# Designing a minibinder for a DUF6471 domain-containing protein

The target is a DUF6471 domain-containing protein from Bacteroidota.

Target sequence: MKPWNEYIKRKLKSEMVKRGISNDELVQRLDRIGVEMSKSSLVNKISRGSFSAAFLIQCLYVIGCHEIEIEEPLSMVAENPVKYKKSKKKS

Starting binder sequence: MEELIARLNNVDDRIVDREFMRSARANGGRVHFFAAVVAALAASGEISEEEAEELIREYRRARRAS

Computed backbone of the complex, before any changes:
């Protein structure tokens, strides 16, 4: 598991605990915005940590989190979430 | 906001990843989801650039007021 994947997994779980949001409730809230998946699929996806920024934002938003501060080194963030991210402003 | 977040379902994940990372870099690691979502929707064509500019202007005004 990539360090970024572990970071976003921990962040999502932490925010859910702070707000008292269960996996069942997250499934229900995601369904309201057209993100349909079973509880088992959700649990598996979070456990792997290999989800897009879109999924991260949707999950955090529906539990009441509208922003995050990434306190880990930005090199970890820049290196892992987007494999095809080629525009690091080197040109 | 809830409506804009749902529309990410129509956007290529790579576009959203790009705009998320751009937001993080621009703000020292802080990502405001509204701004990142609006940027991704505009980049994908889900909303017009004019709509995106108005939404960002309104968002920034509201943040400054808080």
């Amino acid at each position: 598991m990539k360090p970024w994947n572990e970071y976003i997994k921990r962040k999502l779980k932490s925010e859910m605990v702070k707000r008292g949001i269960s996996n069942d409730e997250l499934v229900q809230r995601l369904d309201r915005i057209g993100v349909e998946m079973s509880k088992s699929s959700l649990v598996n996806k979070i456990s792997r940590g290999s989800f897009s920024a879109a999924f991260l934002i949707q999950c955090l938003y529906v539990i009441g989190c509208h922003e995050i501060e990434i306190e880990e080194p930005l090199s970890m963030v820049a290196e892992n979430p987007v494999k095809y991210k080629k525009s690091k402003k080197k040109s | 906001m809830e409506e804009l977040i749902a529309r990410l379902n129509n956007v290529d994940d790579r576009i959203v990843d790009r705009e998320f990372m751009r937001s993080a870099r621009a703000n020292g690691g802080r990502v405001h989801f509204f701004a990142a979502v609006v940027a991704a929707l505009a980049a994908s064509g889900e909303i017009s650039e004019e709509e995106a500019e108005e939404l960002i202007r309104e968002y920034r005004r509201a943040r400054r007021a808080s």

All structures and binding effects described here are computed predictions, and none has been measured.

1. What do D17L and F33Y do to the starting binder? They make a poorer predicted binder, so the start remains the working design. L17 touches target A53 but cannot keep aspartate's hydrogen bond to its backbone. Y33 bonds to the backbone of target Y61 and C65, giving up F33's backbone bond with target H66 and its contacts with E67 and I68. Either substitution could be responsible.

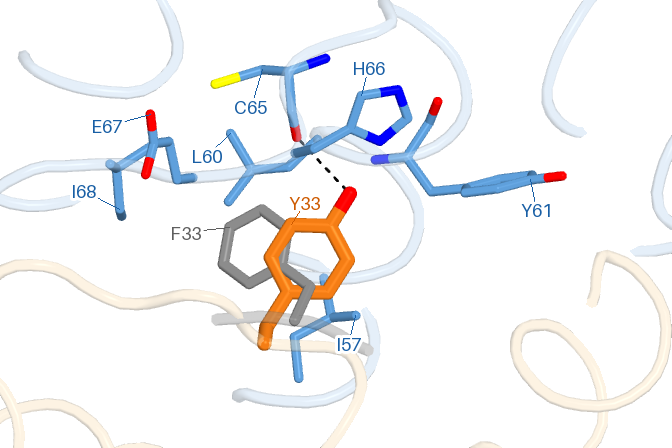
F33Y, with the old side chain gray, the new one orange, and target residues including Y61, C65 and H66 blue. The close-ups each come from a single predicted structure, whose polar contacts are dashed; the text counts only contacts that most of the models share.

2. How does a design with L8V and R25K fare? The calculation has no clear preference, and neither substitution is kept. Valine reaches target A54 and Q58 as leucine does, suggesting that a smaller aliphatic side chain can serve here. R25 has no stable partner, and K25 only grazes target A78.

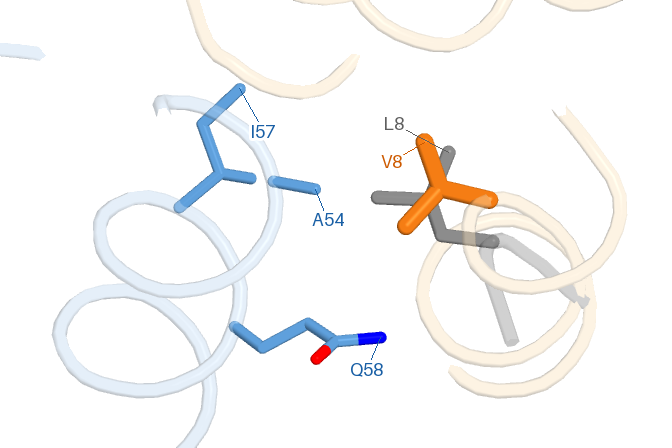
L8V beside target A54, I57 and Q58.

3. What follows from L8H with F20W? The pair is strongly disfavored by the calculation and is dropped. In the working design, F20 extends from the second helix into a hydrophobic patch of target W4, A53, L56, I57, I68 and I70. Tryptophan may be too bulky there, or histidine too polar at binder position 8, but the new complex cannot be modelled reliably enough to tell.

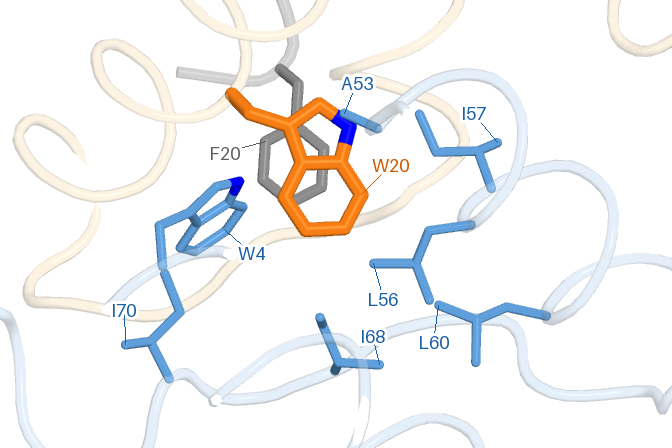
F20W with target residues including W4, L56, I57 and I70.

4. Does M21A, in the second helix, change the prediction? It gives a better predicted binder, which becomes the working design. M21 rests against target V77, whereas alanine only brushes it and the binder's F20 gains that contact. Trimming the flexible methionine may let the target settle closer to the ring.

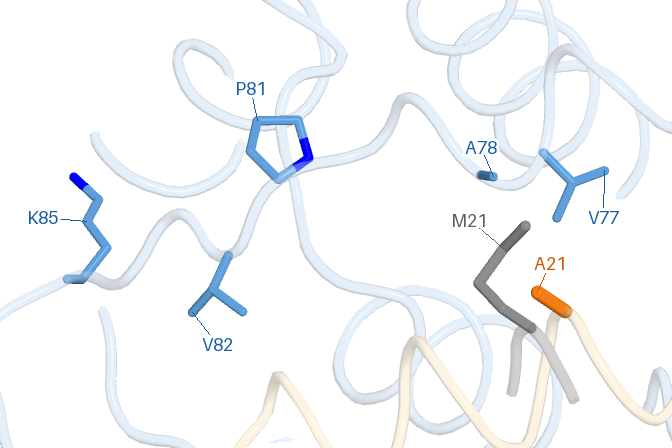
M21A near target V77, A78 and P81.

5. What is the effect of Y59I in the fourth helix? The calculation strongly disfavors it, and Y59 stays. Neither side chain makes lasting contact with the target, yet the binder's M1 loses target Y61, and its A6 and N9 lose target I33. Tyrosine may support the fold that positions them, though the contacts give no direct explanation.

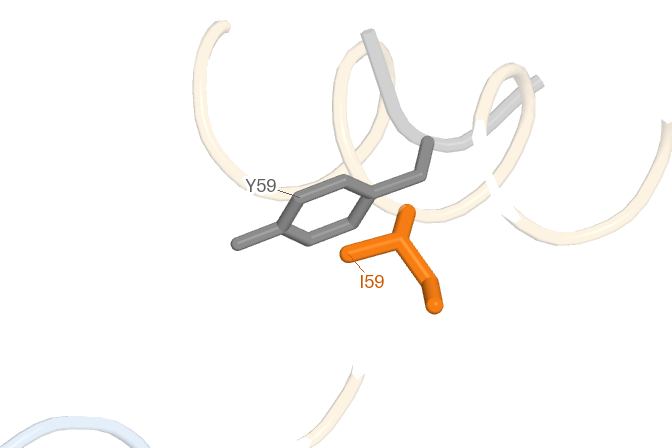
Y59I, with no target residue near enough to draw.

6. What happens with H32Y on the binder's strand? Predicted binding is about the same, so H32 is retained. Histidine's hydrogen bond to target E67 gives way to tyrosine lying against that residue. The bond appears dispensable, at least when ring contact replaces it.

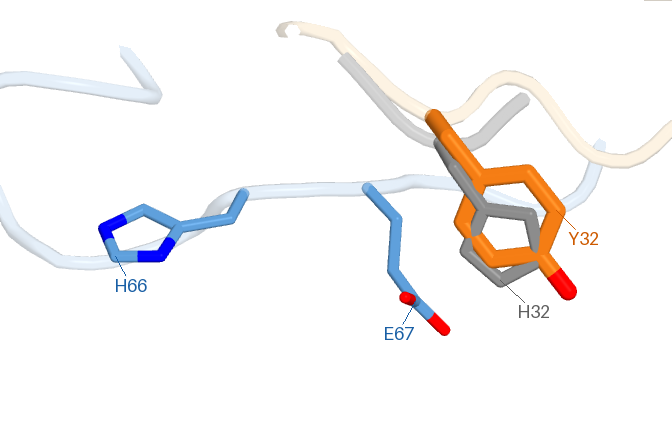
H32Y beside target H66 and E67.

7. How are E2D and V31I received together? This design is a much poorer predicted binder and is set aside. D2 adds hydrogen bonds to target Y61, while I31 keeps the backbone bond to target I68 and now presses against I68 and I70. However, the binder's F20 loses target I68, and its A6 and N9 lose target I33. The larger I31 may crowd F20, but its effect cannot be separated from that of D2.

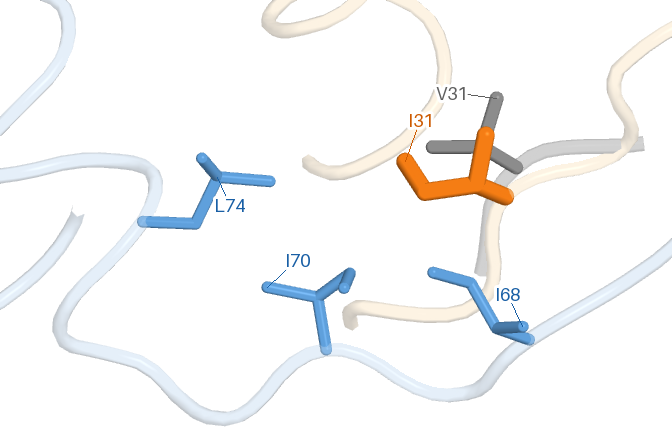
V31I near target I68, I70 and L74.

8. What comes of D13T and A24Q, both in the second helix? They are strongly disfavored by the calculation, and the working design stands. Beforehand, D13 contacts target S52, and A24 lies just within reach of target I70 and L74. Glutamine might lack room, or threonine might unsettle the helix; without a dependable model of the new complex, both are guesses.

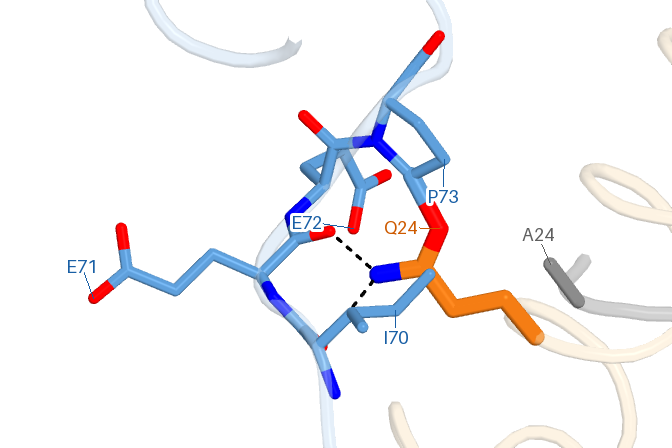
A24Q near target I70, E71, E72 and P73.

9. What about M1F with F33I? The result is a much poorer predicted binder, and neither is adopted. F1 touches target Y61 as methionine does. Isoleucine at binder position 33 keeps target L60 and the backbone bond to H66 but no longer reaches I57, C65, E67 or I68. Losing the ring's broad coverage is a plausible cause, although F33I is not tested alone.

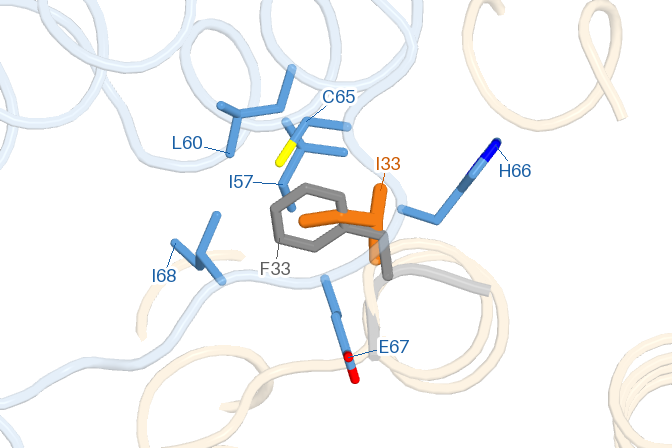
F33I with target I57, L60 and C65 through I68.

10. How does F20W fare alongside L8Y? The calculation strongly disfavors this design, which is discarded. It yields no trustworthy bound arrangement, so the fate of F20's hydrophobic contacts is unknown. Sharing F20W with design 3 casts suspicion on tryptophan, but both designs also replace the binder's L8.

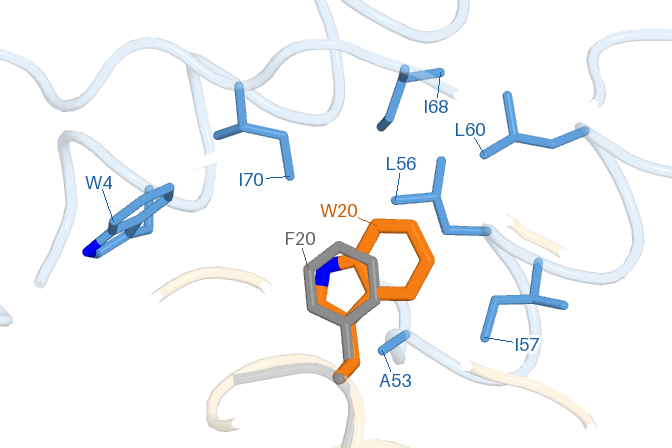
F20W with target residues including W4, A53, I57 and I68.

11. What do A35E and A36V do in the third helix? They are favored by the calculation and join M21A in the working design. V36 reaches target I57, which alanine does not, while the binder's V37 loses that contact. Position 35 has no regular target partner before or after. Better hydrophobic contact from V36 may explain the gain, though E35 could contribute indirectly.

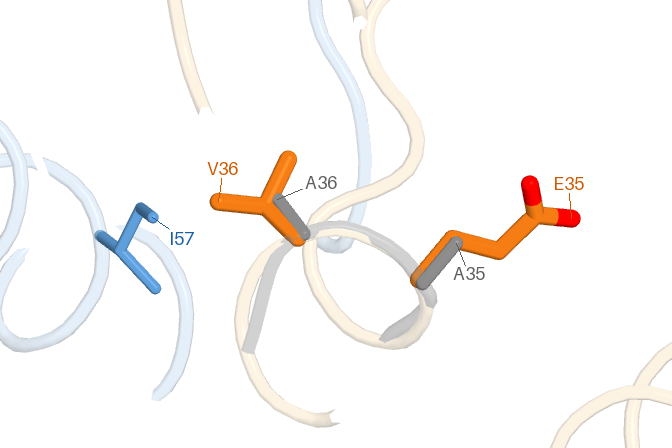
A36V and A35E, shown with target I57.

12. What happens when H32Y comes with F34H? The design is a poorer predicted binder and is not kept. Y32 again trades a hydrogen bond for packing against target E67. Binder position 34 stays without a consistent target contact, but the binder's N9 loses its bond to the backbone of target I33. Since H32Y alone changes little in design 6, F34H is the likelier cause, perhaps through the binder's internal packing.

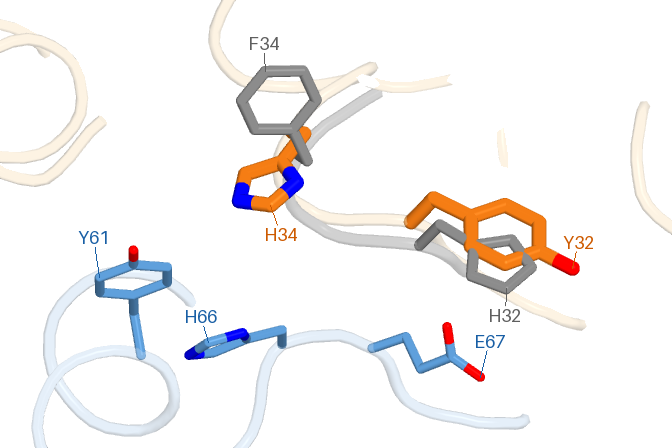
H32Y and F34H with target Y61, H66 and E67.

13. What does F33Y do by itself? It makes a much poorer predicted binder, so F33 stays. As in design 1, tyrosine bonds to the backbone of target Y61 and C65 while losing the backbone bond to H66 and contact with E67 and I68. The binder's A6 and N9 also lose target I33. Accommodating the hydroxyl seems to shift the binder, costing more than the new bonds repay.

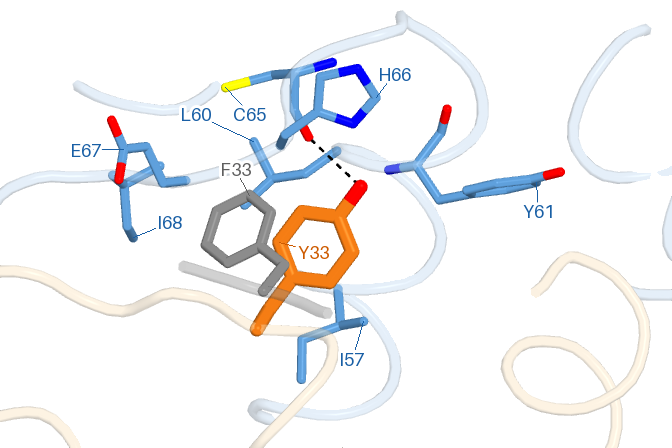
F33Y among target residues including L60, Y61, C65 and H66.

14. How do D13W and F20E affect the design? Together they are strongly disfavored by the calculation and are left behind. No reliable placement on the target emerges. Burying a charged glutamate in the hydrophobic patch that F20 occupies would probably be costly, and a bulky tryptophan beside target S52 may add to the problem.

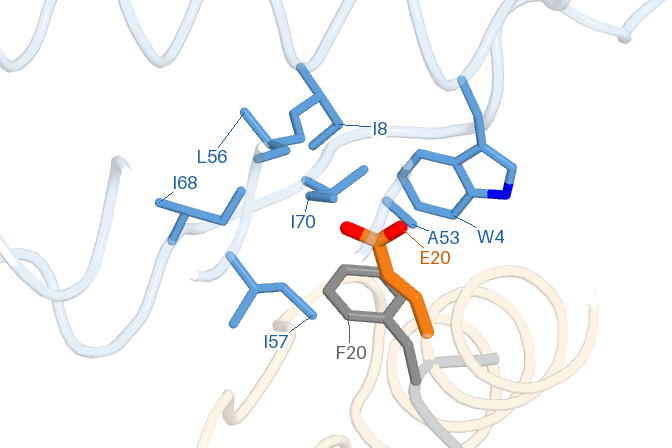
F20E with target residues including W4, I8, L56 and I57.

15. What results from D17H with V31H? This is a much poorer predicted binder, and the working design is unchanged. H17 touches target W4 in place of aspartate's bond to the A53 backbone. H31 keeps the backbone bond to target I68 and adds packing with I68 and I70, while the binder's F20 loses target A53. Either the lost bond or extra bulk at position 31, also present in design 7, could matter.

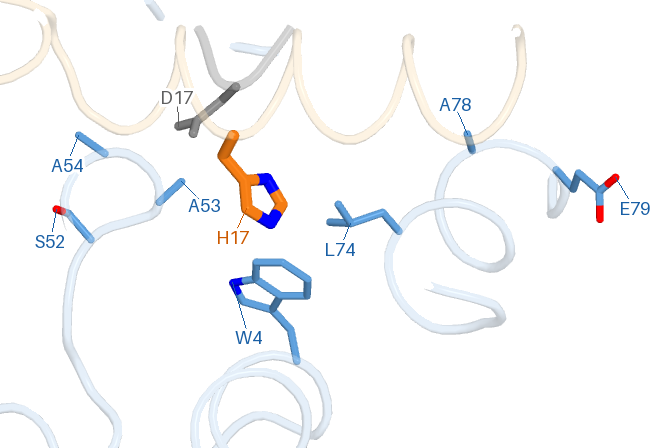
D17H near target W4, S52, A53 and A54.

16. Where do E2F and S23H lead? The calculation favors them, and both enter the working design. E2 contacts target I33, whereas F2 lies against target Y61. Neither serine nor histidine at binder position 23 engages the target steadily. Contact between the aromatic rings is a reasonable explanation, but the substitutions are not tested separately.

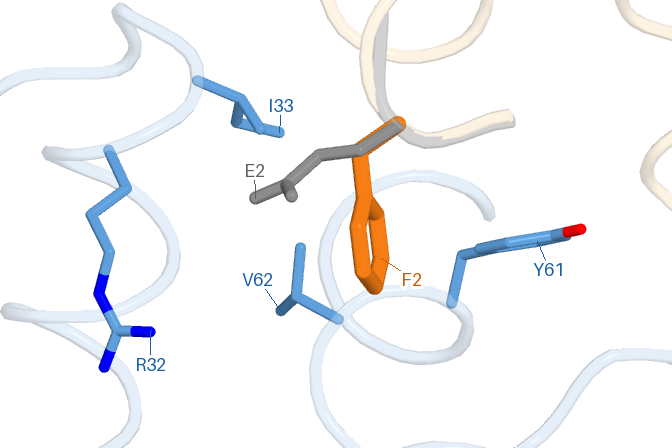
E2F near target R32, I33, Y61 and V62.

17. What does L8W do in the first helix? It gives a poorer predicted binder, so L8 remains. Tryptophan keeps target A54 but exchanges Q58 for I57. The binder's I5 also loses its packing and hydrogen bond with target Q58. The large ring may displace the helix, and new contacts elsewhere, such as binder R25 with target L74, apparently do not compensate.

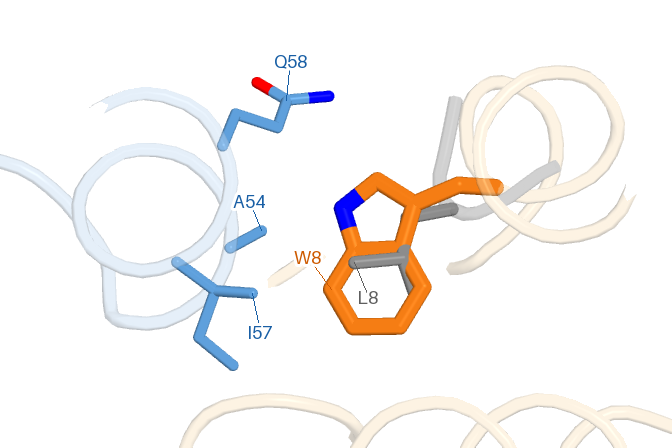
L8W beside target A54, I57 and Q58, with the old binder overlaid on the new pose.

The best design overall is design 16, carrying E2F, M21A, S23H, A35E and A36V. It is a much better predicted binder than the start, and its interface is modelled with confidence.

Final binder sequence: MFELIARLNNVDDRIVDREFARHARANGGRVHFFEVVVAALAASGEISEEEAEELIREYRRARRAS

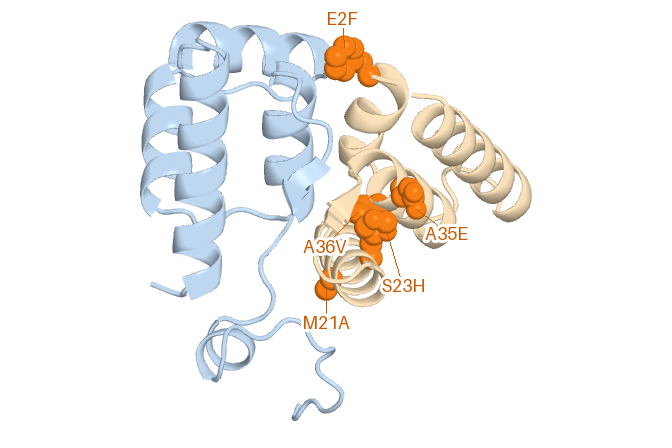
The whole final complex, with the target pale blue, the binder pale orange and side chains that differ from the start as orange spheres.

Against this target, the predictions favor phenylalanine at binder positions 20 and 33. F20 covers the hydrophobic patch around target W4, L56 and I70, and F33 the area around L60, C65 and I68. Both meet target I57, as does the binder's V36. Alongside them, binder G29, V31 and F33 form backbone hydrogen bonds with target I70, I68 and H66, and binder R30 makes a salt bridge with target E69.

The favored designs also keep a modest aliphatic side chain at binder position 8, I5 and N9 against target Q58, and D17 bonded to the backbone of target A53. Alanine is preferred to methionine at binder position 21. Valine at 36 and phenylalanine at 2 are supported only as members of pairs, while position 32 accepts histidine or tyrosine.

The predictions argue most directly against F33Y, L8W and Y59I, the last despite lying outside the interface. Paired substitutions also suggest avoiding charge or extra bulk at binder position 20, larger side chains at 31, and loss of the ring at 33 or the phenylalanine at 34.